Nanobody mutations against purine nucleoside phosphoramidase

The target was purine nucleoside phosphoramidase: MSSVFTQIINGKLPADIVHEDDQCIVIKDIHPQAPVHLLVIPRKPLLSLAEADDSDAALLGHLMLVARRVANDAGIGHGFRLIANNGAAAGQTVDHLHFHILGGRRYGEANL

The starting binder was this nanobody (VHH), numbered sequentially along its chain: QVQLVESGGGLVQAGGSLRLSCAASGRTIKDYAMGWFRQAPGKEREIVGAIWRGGSSTYYADSVRGRVTISRDYAQNTVYLQMNSLKPEDTAVYYCAASRAALPREEFTPENFDYWGQGTQVTVSS

In silico complex, binder last:
């Protein structure tokens, strides 16, 4: 009973992996909502941000720094959004914590 | 299928250095985690080190830490293992390997790599 992200991590499903380390991967979203749309995905299969506990602080910090790095590598370091959708009401469709990185377009306050 | 061919092995005196190359064909190495393994006579094949996709993140086994460096050249589709301060116990057949899985360090084991080269012999004399 593994998520699609766990299957990608295990090599069972293809993905365009742009970053990989001991704690996480970063892939391109197959349905991009911006010219650059990346997903930062921890190997640990936390269901959502709400399911994290205090012992996950170092992991979460690492994920934020990876997001900065991959945004810079993608040419959007000057402007990107980092989004965690927590729960179905907020649009989470995969029960595995992931952060969206979106950029390459202008965002206004009305898009919140 | 990616095909892997190692080269650069040979005989070297203790304290010396060698650079091994792993030329890949059929697929680009950017799609794989790449690893170097070795097998000494009578021993199990063991991880030497690996390089993850996307960045320069690497892992090295404790027995070689500080003495080896893995790098890659996407344009030549080649992975390198630079070995320094070689010891007689480094004598082994060295293998290049590739995995489609996004493996953490504790899973860098032979069964988790799908593609293998034929190996290149490194012999370190005392």
């Amino acid at each position: 009973m593994s998520s699609v992200f766990t299957q990608i991590i295990n090599g069972k499903l293809p993905a365009d992996i742009v970053h990989e380390d001991d704690q996480c991967i970063v892939i391109k979203d197959i349905h991009p909502q911006a010219p650059v749309h990346l997903l930062v995905i921890p190997r640990k299969p936390l269901l959502s941000l709400a399911e994290a506990d205090d012992s996950d602080a170092a992991l979460l910090g690492h994920l934020m720094l990876v997001a900065r790095r991959v945004a810079n590598d993608a040419g959007i370091g000057h402007g990107f959004r980092l989004i965690a959708n927590n729960g179905a009401a907020a649009g989470q469709t995969v029960d595995h914590l992931h952060f969206h990185i979106l950029g390459g377009r202008r965002y206004g306050e009305a898009n919140l | 299928q990616v095909q892997l061919v190692e080269s650069g092995g040979g005989l070297v005196q203790a304290g010396g250095s060698l650079r091994l190359s792993c030329a890949a064909s059929g697929r680009t190495i950017k799609d794989y985690a790449m690893g170097w393994f070795r097998q000494a006579p009578g021993k199990e094949r063991e991880i030497v080190g690996a390089i993850w996709r996307g960045g320069s993140s690497t892992y090295y086994a404790d027995s070689v830490r500080g003495r080896v460096t893995i790098s890659r050249d996407y344009a030549q589709n080649t992975v390198y293992l630079q070995m320094n301060s070689l010891k007689p116990e480094d004598t082994a057949v060295y293998y290049c390997a590739a995995s489609r899985a996004a493996l953490p360090r504790e899973e860098f084991t032979p069964e988790n790599f799908d593609y293998w080269g034929q190996g290149t012999q490194v012999t370190v004399s005392s």

All structures and binding outcomes here were predicted by computer, not measured.

After L103Y in CDR3, the binder was predicted to hold the target far more loosely than the starting design did. L103 had hydrogen-bonded to target R43 through its backbone. Tyrosine could in principle do the same, so the trouble may have been its bulkier side chain, but no reliable model of the complex emerged to show this.

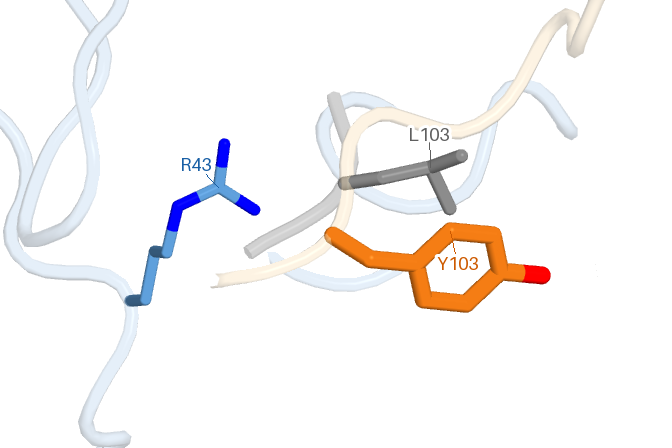
L103Y beside target R43, with the old side chain in gray, the new one in orange and the target in blue. Only one of the repeated predictions is pictured each time, with dashes for its possible hydrogen bonds; the description keeps to bonds found in a majority of the models.

Following G54I in CDR2, the target was expected to be bound far worse than by the starting design. G54 had only grazed target V18 and H19, and the variant could not be placed with confidence. A branched side chain may have lacked room, or the loop may have needed glycine's backbone freedom.

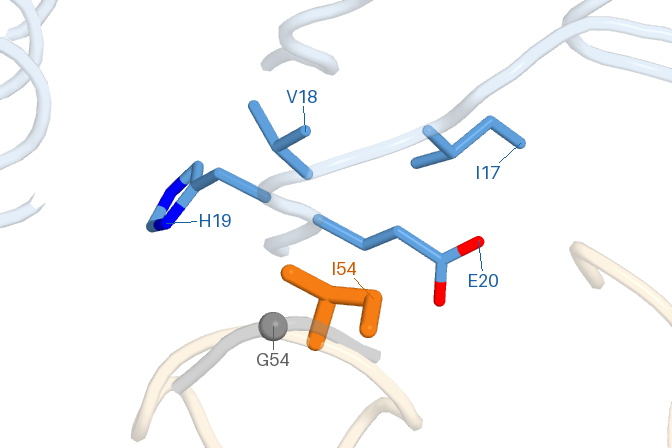
G54I with target I17, V18, H19 and E20.

The R53Y/A102H variant was predicted to associate far less readily than the starting design. In CDR2, R53 had held target E20 through packing, backbone hydrogen bonds and a salt bridge. In CDR3, A102 had rested against target I9 and E20, with backbone hydrogen bonds to I9 and R43. The new binding geometry was uncertain, and either the lost charge or the added bulk could have been responsible.

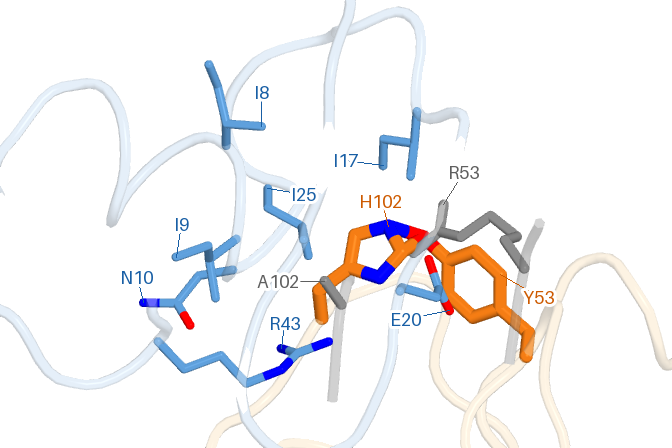
R53Y/A102H among target residues including I9, I17, E20 and R43.

By the model's reckoning, S57T in CDR2 made a weaker binder than the starting design. S57 had lightly brushed target E20 and D21. Threonine added only a methyl group, yet the variant had no dependable bound structure, and those faint contacts did not explain the loss.

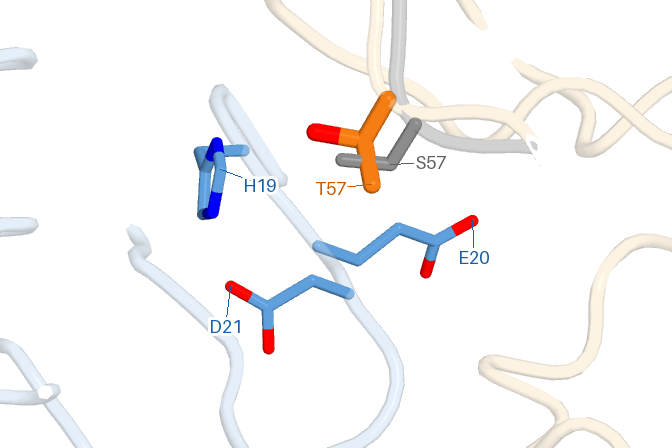
S57T with target H19, E20 and D21.

Relative to the starting design, R105K/E106N in CDR3 was predicted to favor complex formation, and this variant became the best design so far. K105 kept the arginine's packing, backbone hydrogen bond and salt bridge with target D22. E106 had put a negative charge near that same aspartate, whereas the neutral N106 made no lasting contact. Relief of repulsion was a plausible reason for the gain, although neither mutation was tried alone.

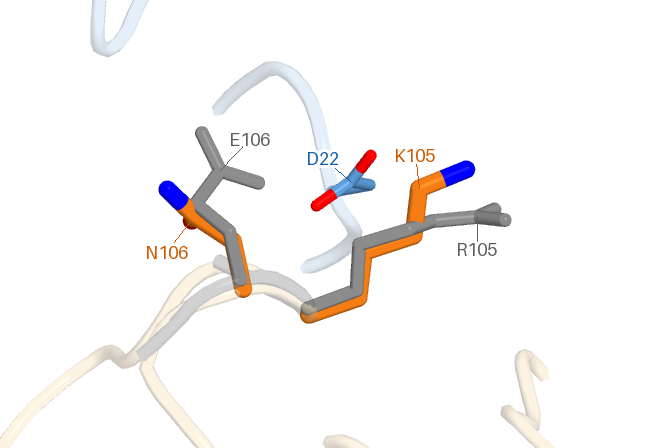
R105K/E106N beside target D22.

With A102N/L103D in CDR3, the binder's modelled hold on the target was far looser than that of the best design so far. Both original residues had made backbone hydrogen bonds to target R43, and A102 had also bonded to and leaned on target I9. No trustworthy complex was obtained, so an acid near R43 was not enough to make this pair work.

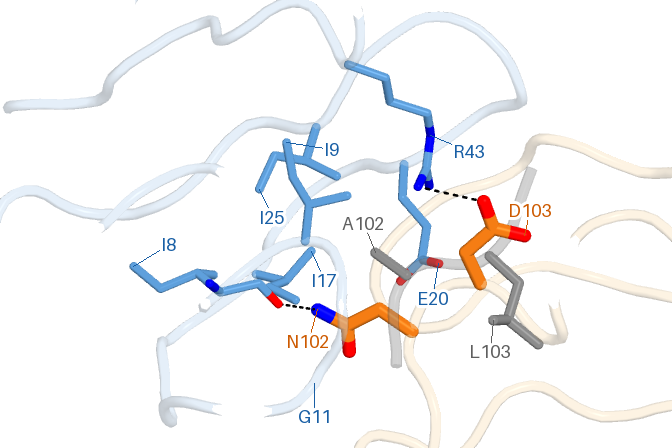
A102N/L103D among target residues including I9, E20 and R43.

Following A102S, the target was predicted to be bound better than by the best design so far, and the mutation was carried forward with R105K/E106N. Serine retained alanine's packing on target I9 and its backbone bonds to I9 and R43, while adding hydrogen bonds to target E20 and R43. The small hydroxyl apparently reached both charged groups without crowding them, outweighing the loss of the salt bridge between binder K105 and target D22.

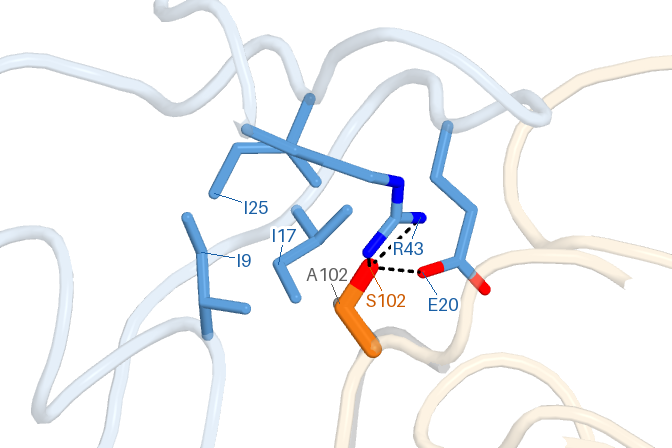
A102S with target I9, I17, E20, I25 and R43.

The A101Q/L103E variant associated far less readily in the prediction than the best design so far. In CDR3, A101 had lain against target N10, and the L103 backbone had bonded to target R43. The variant found no convincing position on the target. Long polar side chains on either side of binder S102 may have disturbed the loop, though their effects could not be separated.

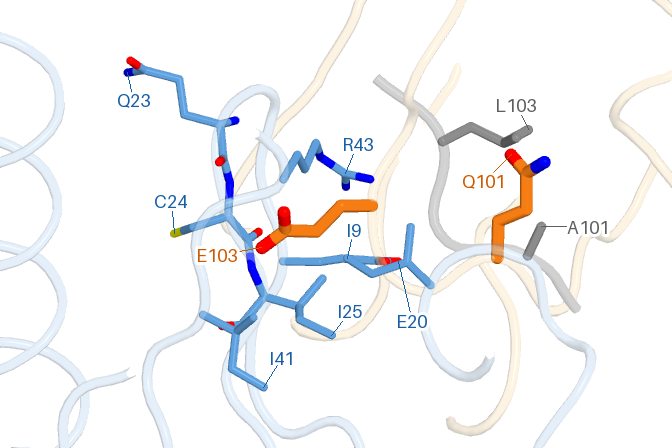
A101Q/L103E laid onto the earlier design's pose, with target residues including I9, E20, I25 and R43.

R53F/L103V was computed to be a far weaker binder than the best design so far. Binder R53 had packed against target I17 and E20 and formed hydrogen bonds and a salt bridge with E20, while binder L103 had supplied its backbone bond to target R43. Phenylalanine could not replace the salt bridge, but with the new complex unresolved, valine could also have contributed.

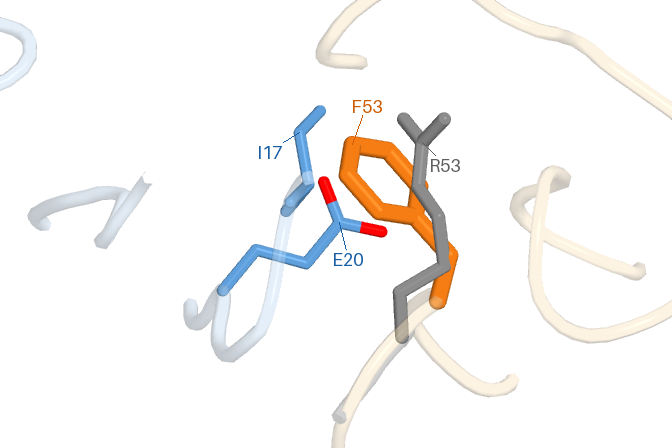
R53F laid onto the earlier design's pose, with target I17 and E20.

Relative to the best design so far, S57Y/P104E was predicted to disfavor complex formation strongly. Where binder S57 had only skimmed the surface, Y57 packed against target H19, D21 and R69 and hydrogen-bonded to R69. In CDR3, E104 still lay on target R43 as the proline had, but brought a negative charge close to target D22. That repulsion, or the loss of proline's rigidity, may have outweighed the new contacts, although the tyrosine could not be cleared of blame.

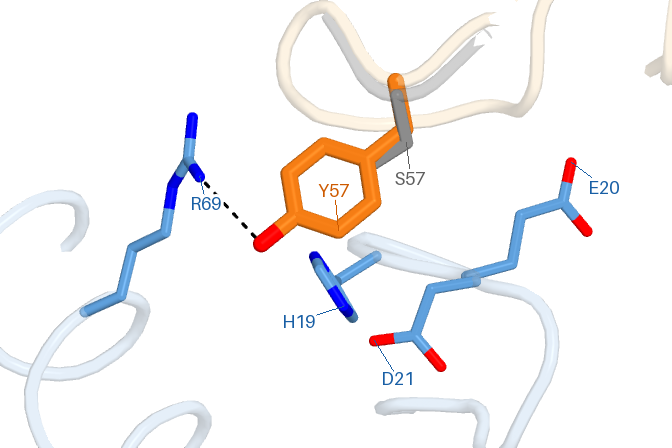
S57Y with target H19, E20, D21 and R69.

After S57D, the binder was expected to grip the target more tightly than the best design so far, and the mutation was kept. In place of serine's glancing contacts with target H19, E20 and D21, aspartate formed a salt bridge with target R69. It also sat near the like charge of D21, but the attraction appeared to count for more.

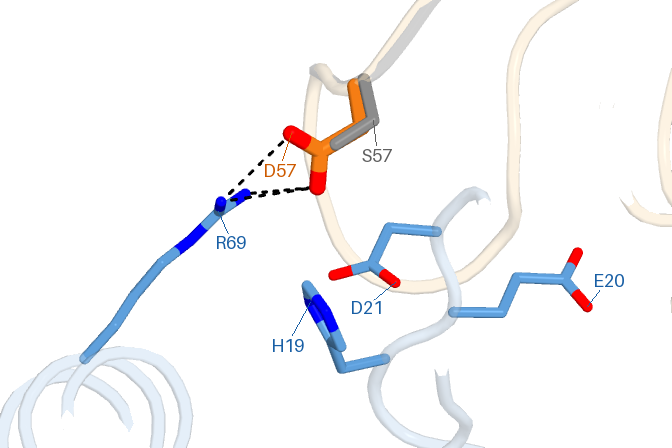
S57D beside target H19, E20, D21 and R69.

Following D57Q/S102V, predicted binding was far worse than for the best design so far, which now carried S57D/A102S/R105K/E106N. Glutamine removed the charge that had paired with target R69, and valine removed the hydroxyl that had bonded to target E20 and R43. The variant could not be positioned reliably, and either loss may have mattered.

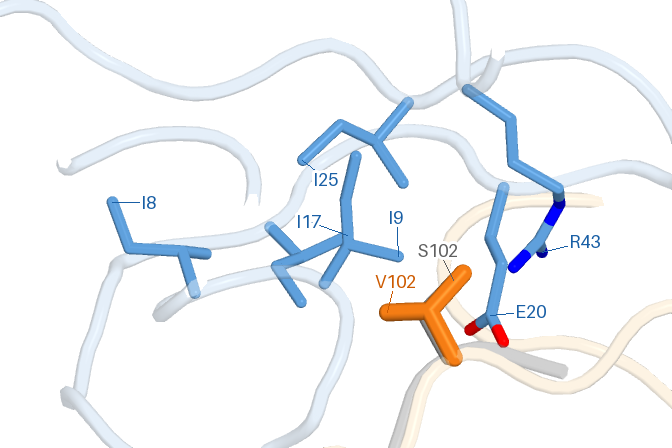
S102V among target residues including I9, E20 and R43.

The R100T variant, altered in CDR3, was predicted to associate less readily than the best design so far. Arginine and threonine both made only marginal contact with target G11, so the contacts did not account for the result. The arginine may have helped through loop shape or longer-range attraction.

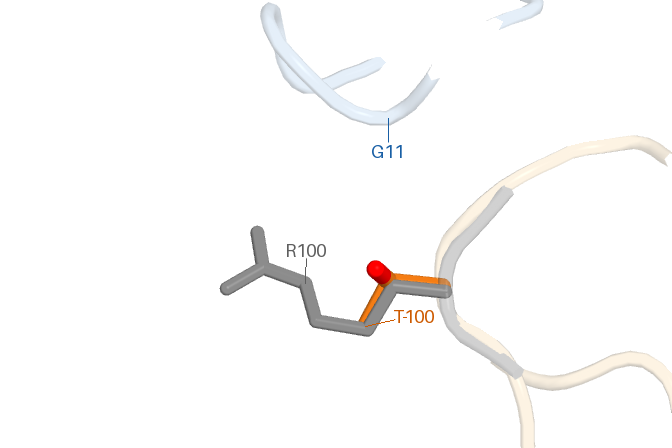
R100T beside target G11.

By the model's reckoning, the reversion S102A gave a far weaker binder than the best design so far. Alanine kept the packing on target I9 and the backbone bonds to I9 and R43, but the side-chain hydrogen bonds to target E20 and R43 disappeared. Binder K105 regained its salt bridge with target D22 without making up the difference, which reinforced the case for the serine hydroxyl.

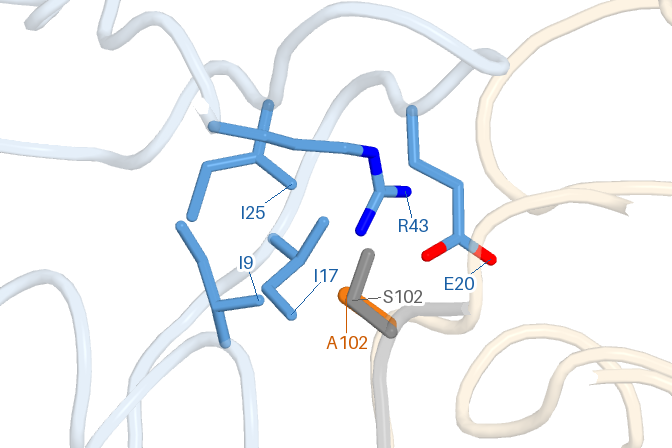
S102A with target I9, I17, E20, I25 and R43.

Compared with the best design so far, G54N strongly disfavored complex formation in the model. The glycine had scarcely touched target V18 and H19, and no clear binding mode emerged for the variant. Since polar asparagine and nonpolar isoleucine both fared badly, size or backbone geometry seemed a likelier cause than polarity.

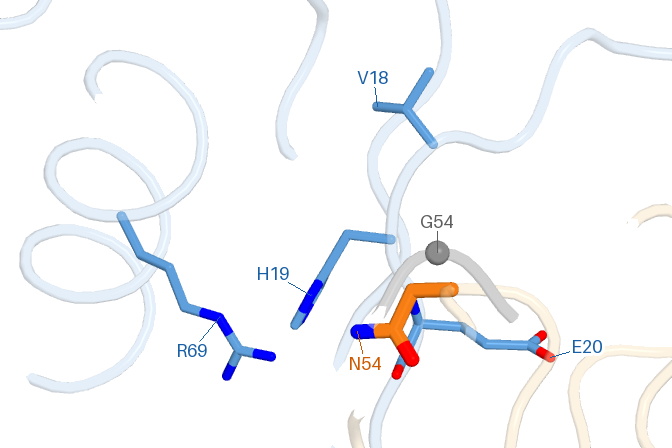
G54N laid onto the earlier design's pose, with target V18, H19, E20 and R69.

After S56G in CDR2, the binder was predicted to hold the target about as tightly as the best design so far, and the mutation was not adopted. Serine had only just reached target R69, and glycine made no consistent contact, suggesting that this side chain contributed little.

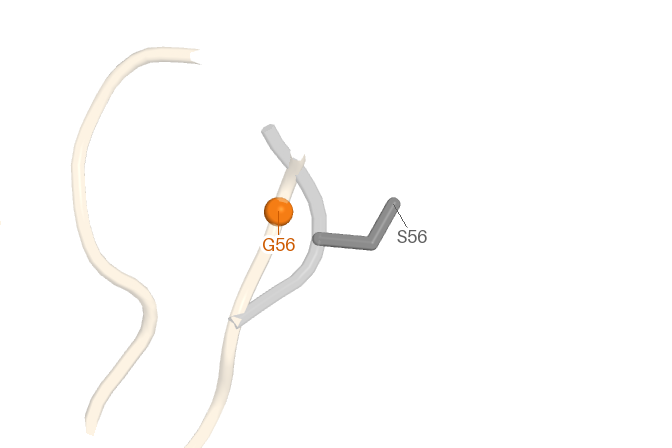
S56G, with no target residue close enough to be drawn.

Following G55R/S56G, the target was expected to be bound worse than by the best design so far. Both original CDR2 residues had brushed target R69. R55 packed against it and formed a salt bridge with target D73, while G56 had no stable contact and binder D57 lost its salt bridge with R69. As S56G alone had been neutral, the arginine was the likelier cause, perhaps by trading a useful charge pair for a poorer one.

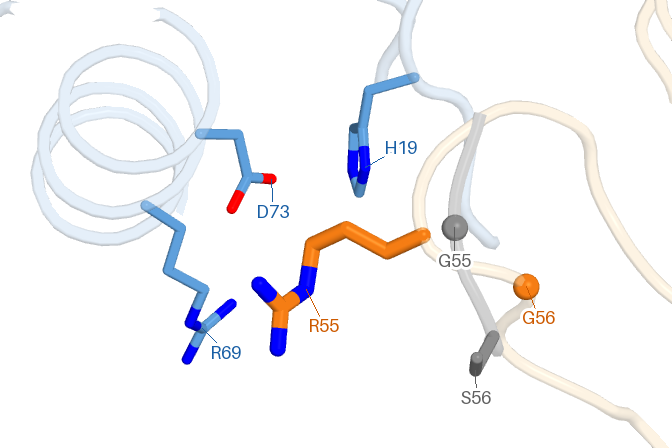
G55R/S56G with target H19, R69 and D73.

The S102L variant was predicted to associate far less readily than the best design so far. Leucine packed against target I8, I9, I17, E20 and I25 and kept the backbone bond to target R43, but lost the backbone pairing with I9 and serine's side-chain hydrogen bonds. Binder R53 and A101 also lost their packing on target I17 and N10, respectively, although binder K105 recovered its salt bridge with target D22. The larger side chain seemed to have pushed its neighbors out of place.

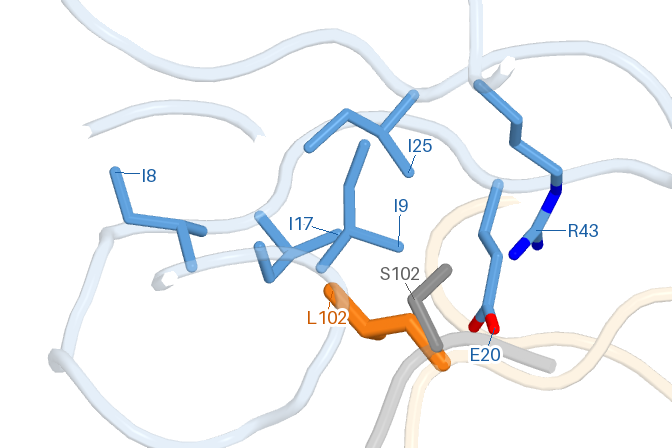
S102L with target I8, I9, I17, E20, I25 and R43.

The best design overall carried S57D/A102S/R105K/E106N and was predicted to bind far better than the starting design: QVQLVESGGGLVQAGGSLRLSCAASGRTIKDYAMGWFRQAPGKEREIVGAIWRGGSDTYYADSVRGRVTISRDYAQNTVYLQMNSLKPEDTAVYYCAASRASLPKNEFTPENFDYWGQGTQVTVSS

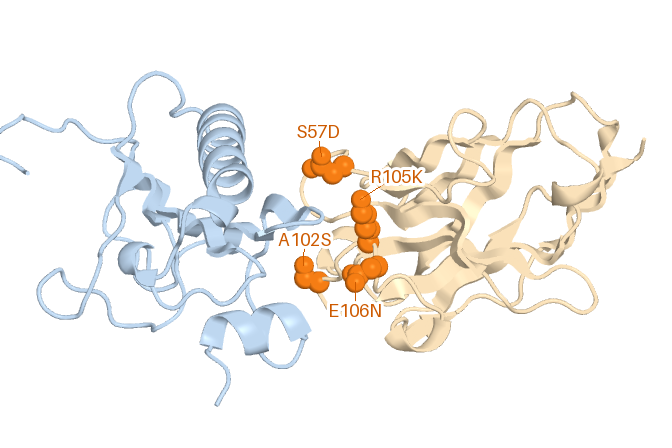
The whole final complex, with the target in pale blue, the binder in pale orange and the side chains that differ from the start as orange spheres.

The predictions favored a binder that used CDR2 and CDR3 to meet the target's acidic stretch of E20, D21 and D22, along with I9, R43 and R69. The clearest preference was at binder position 102, for a small hydroxyl-bearing side chain that bonded to target E20 and R43 while leaving the backbone paired with I9. Alanine and leucine there were both worse than serine. At binder position 57, the predictions favored an aspartate able to reach target R69.

Binder W52 lay across the acidic stretch, and the positive R53 paired with target E20. Binder A101, P104 and K105 rested on target N10, R43 and D22, respectively, and a neutral residue at 106 accompanied one of the gains. Preferences at these positions were less certain, because W52 was never mutated and the others changed only in pairs. The predictions also favored keeping the binder's G54, R100 and L103, despite their sparse side-chain contacts, whereas position 56 tolerated glycine.

The things to avoid were bulk at binder positions 54 and 102, mutations that broke the pairing of binder D57 with target R69 and, more tentatively, acids near target D22. Extra packing or a new salt bridge did not improve predicted binding when it cost the polar contacts of binder S102 or D57.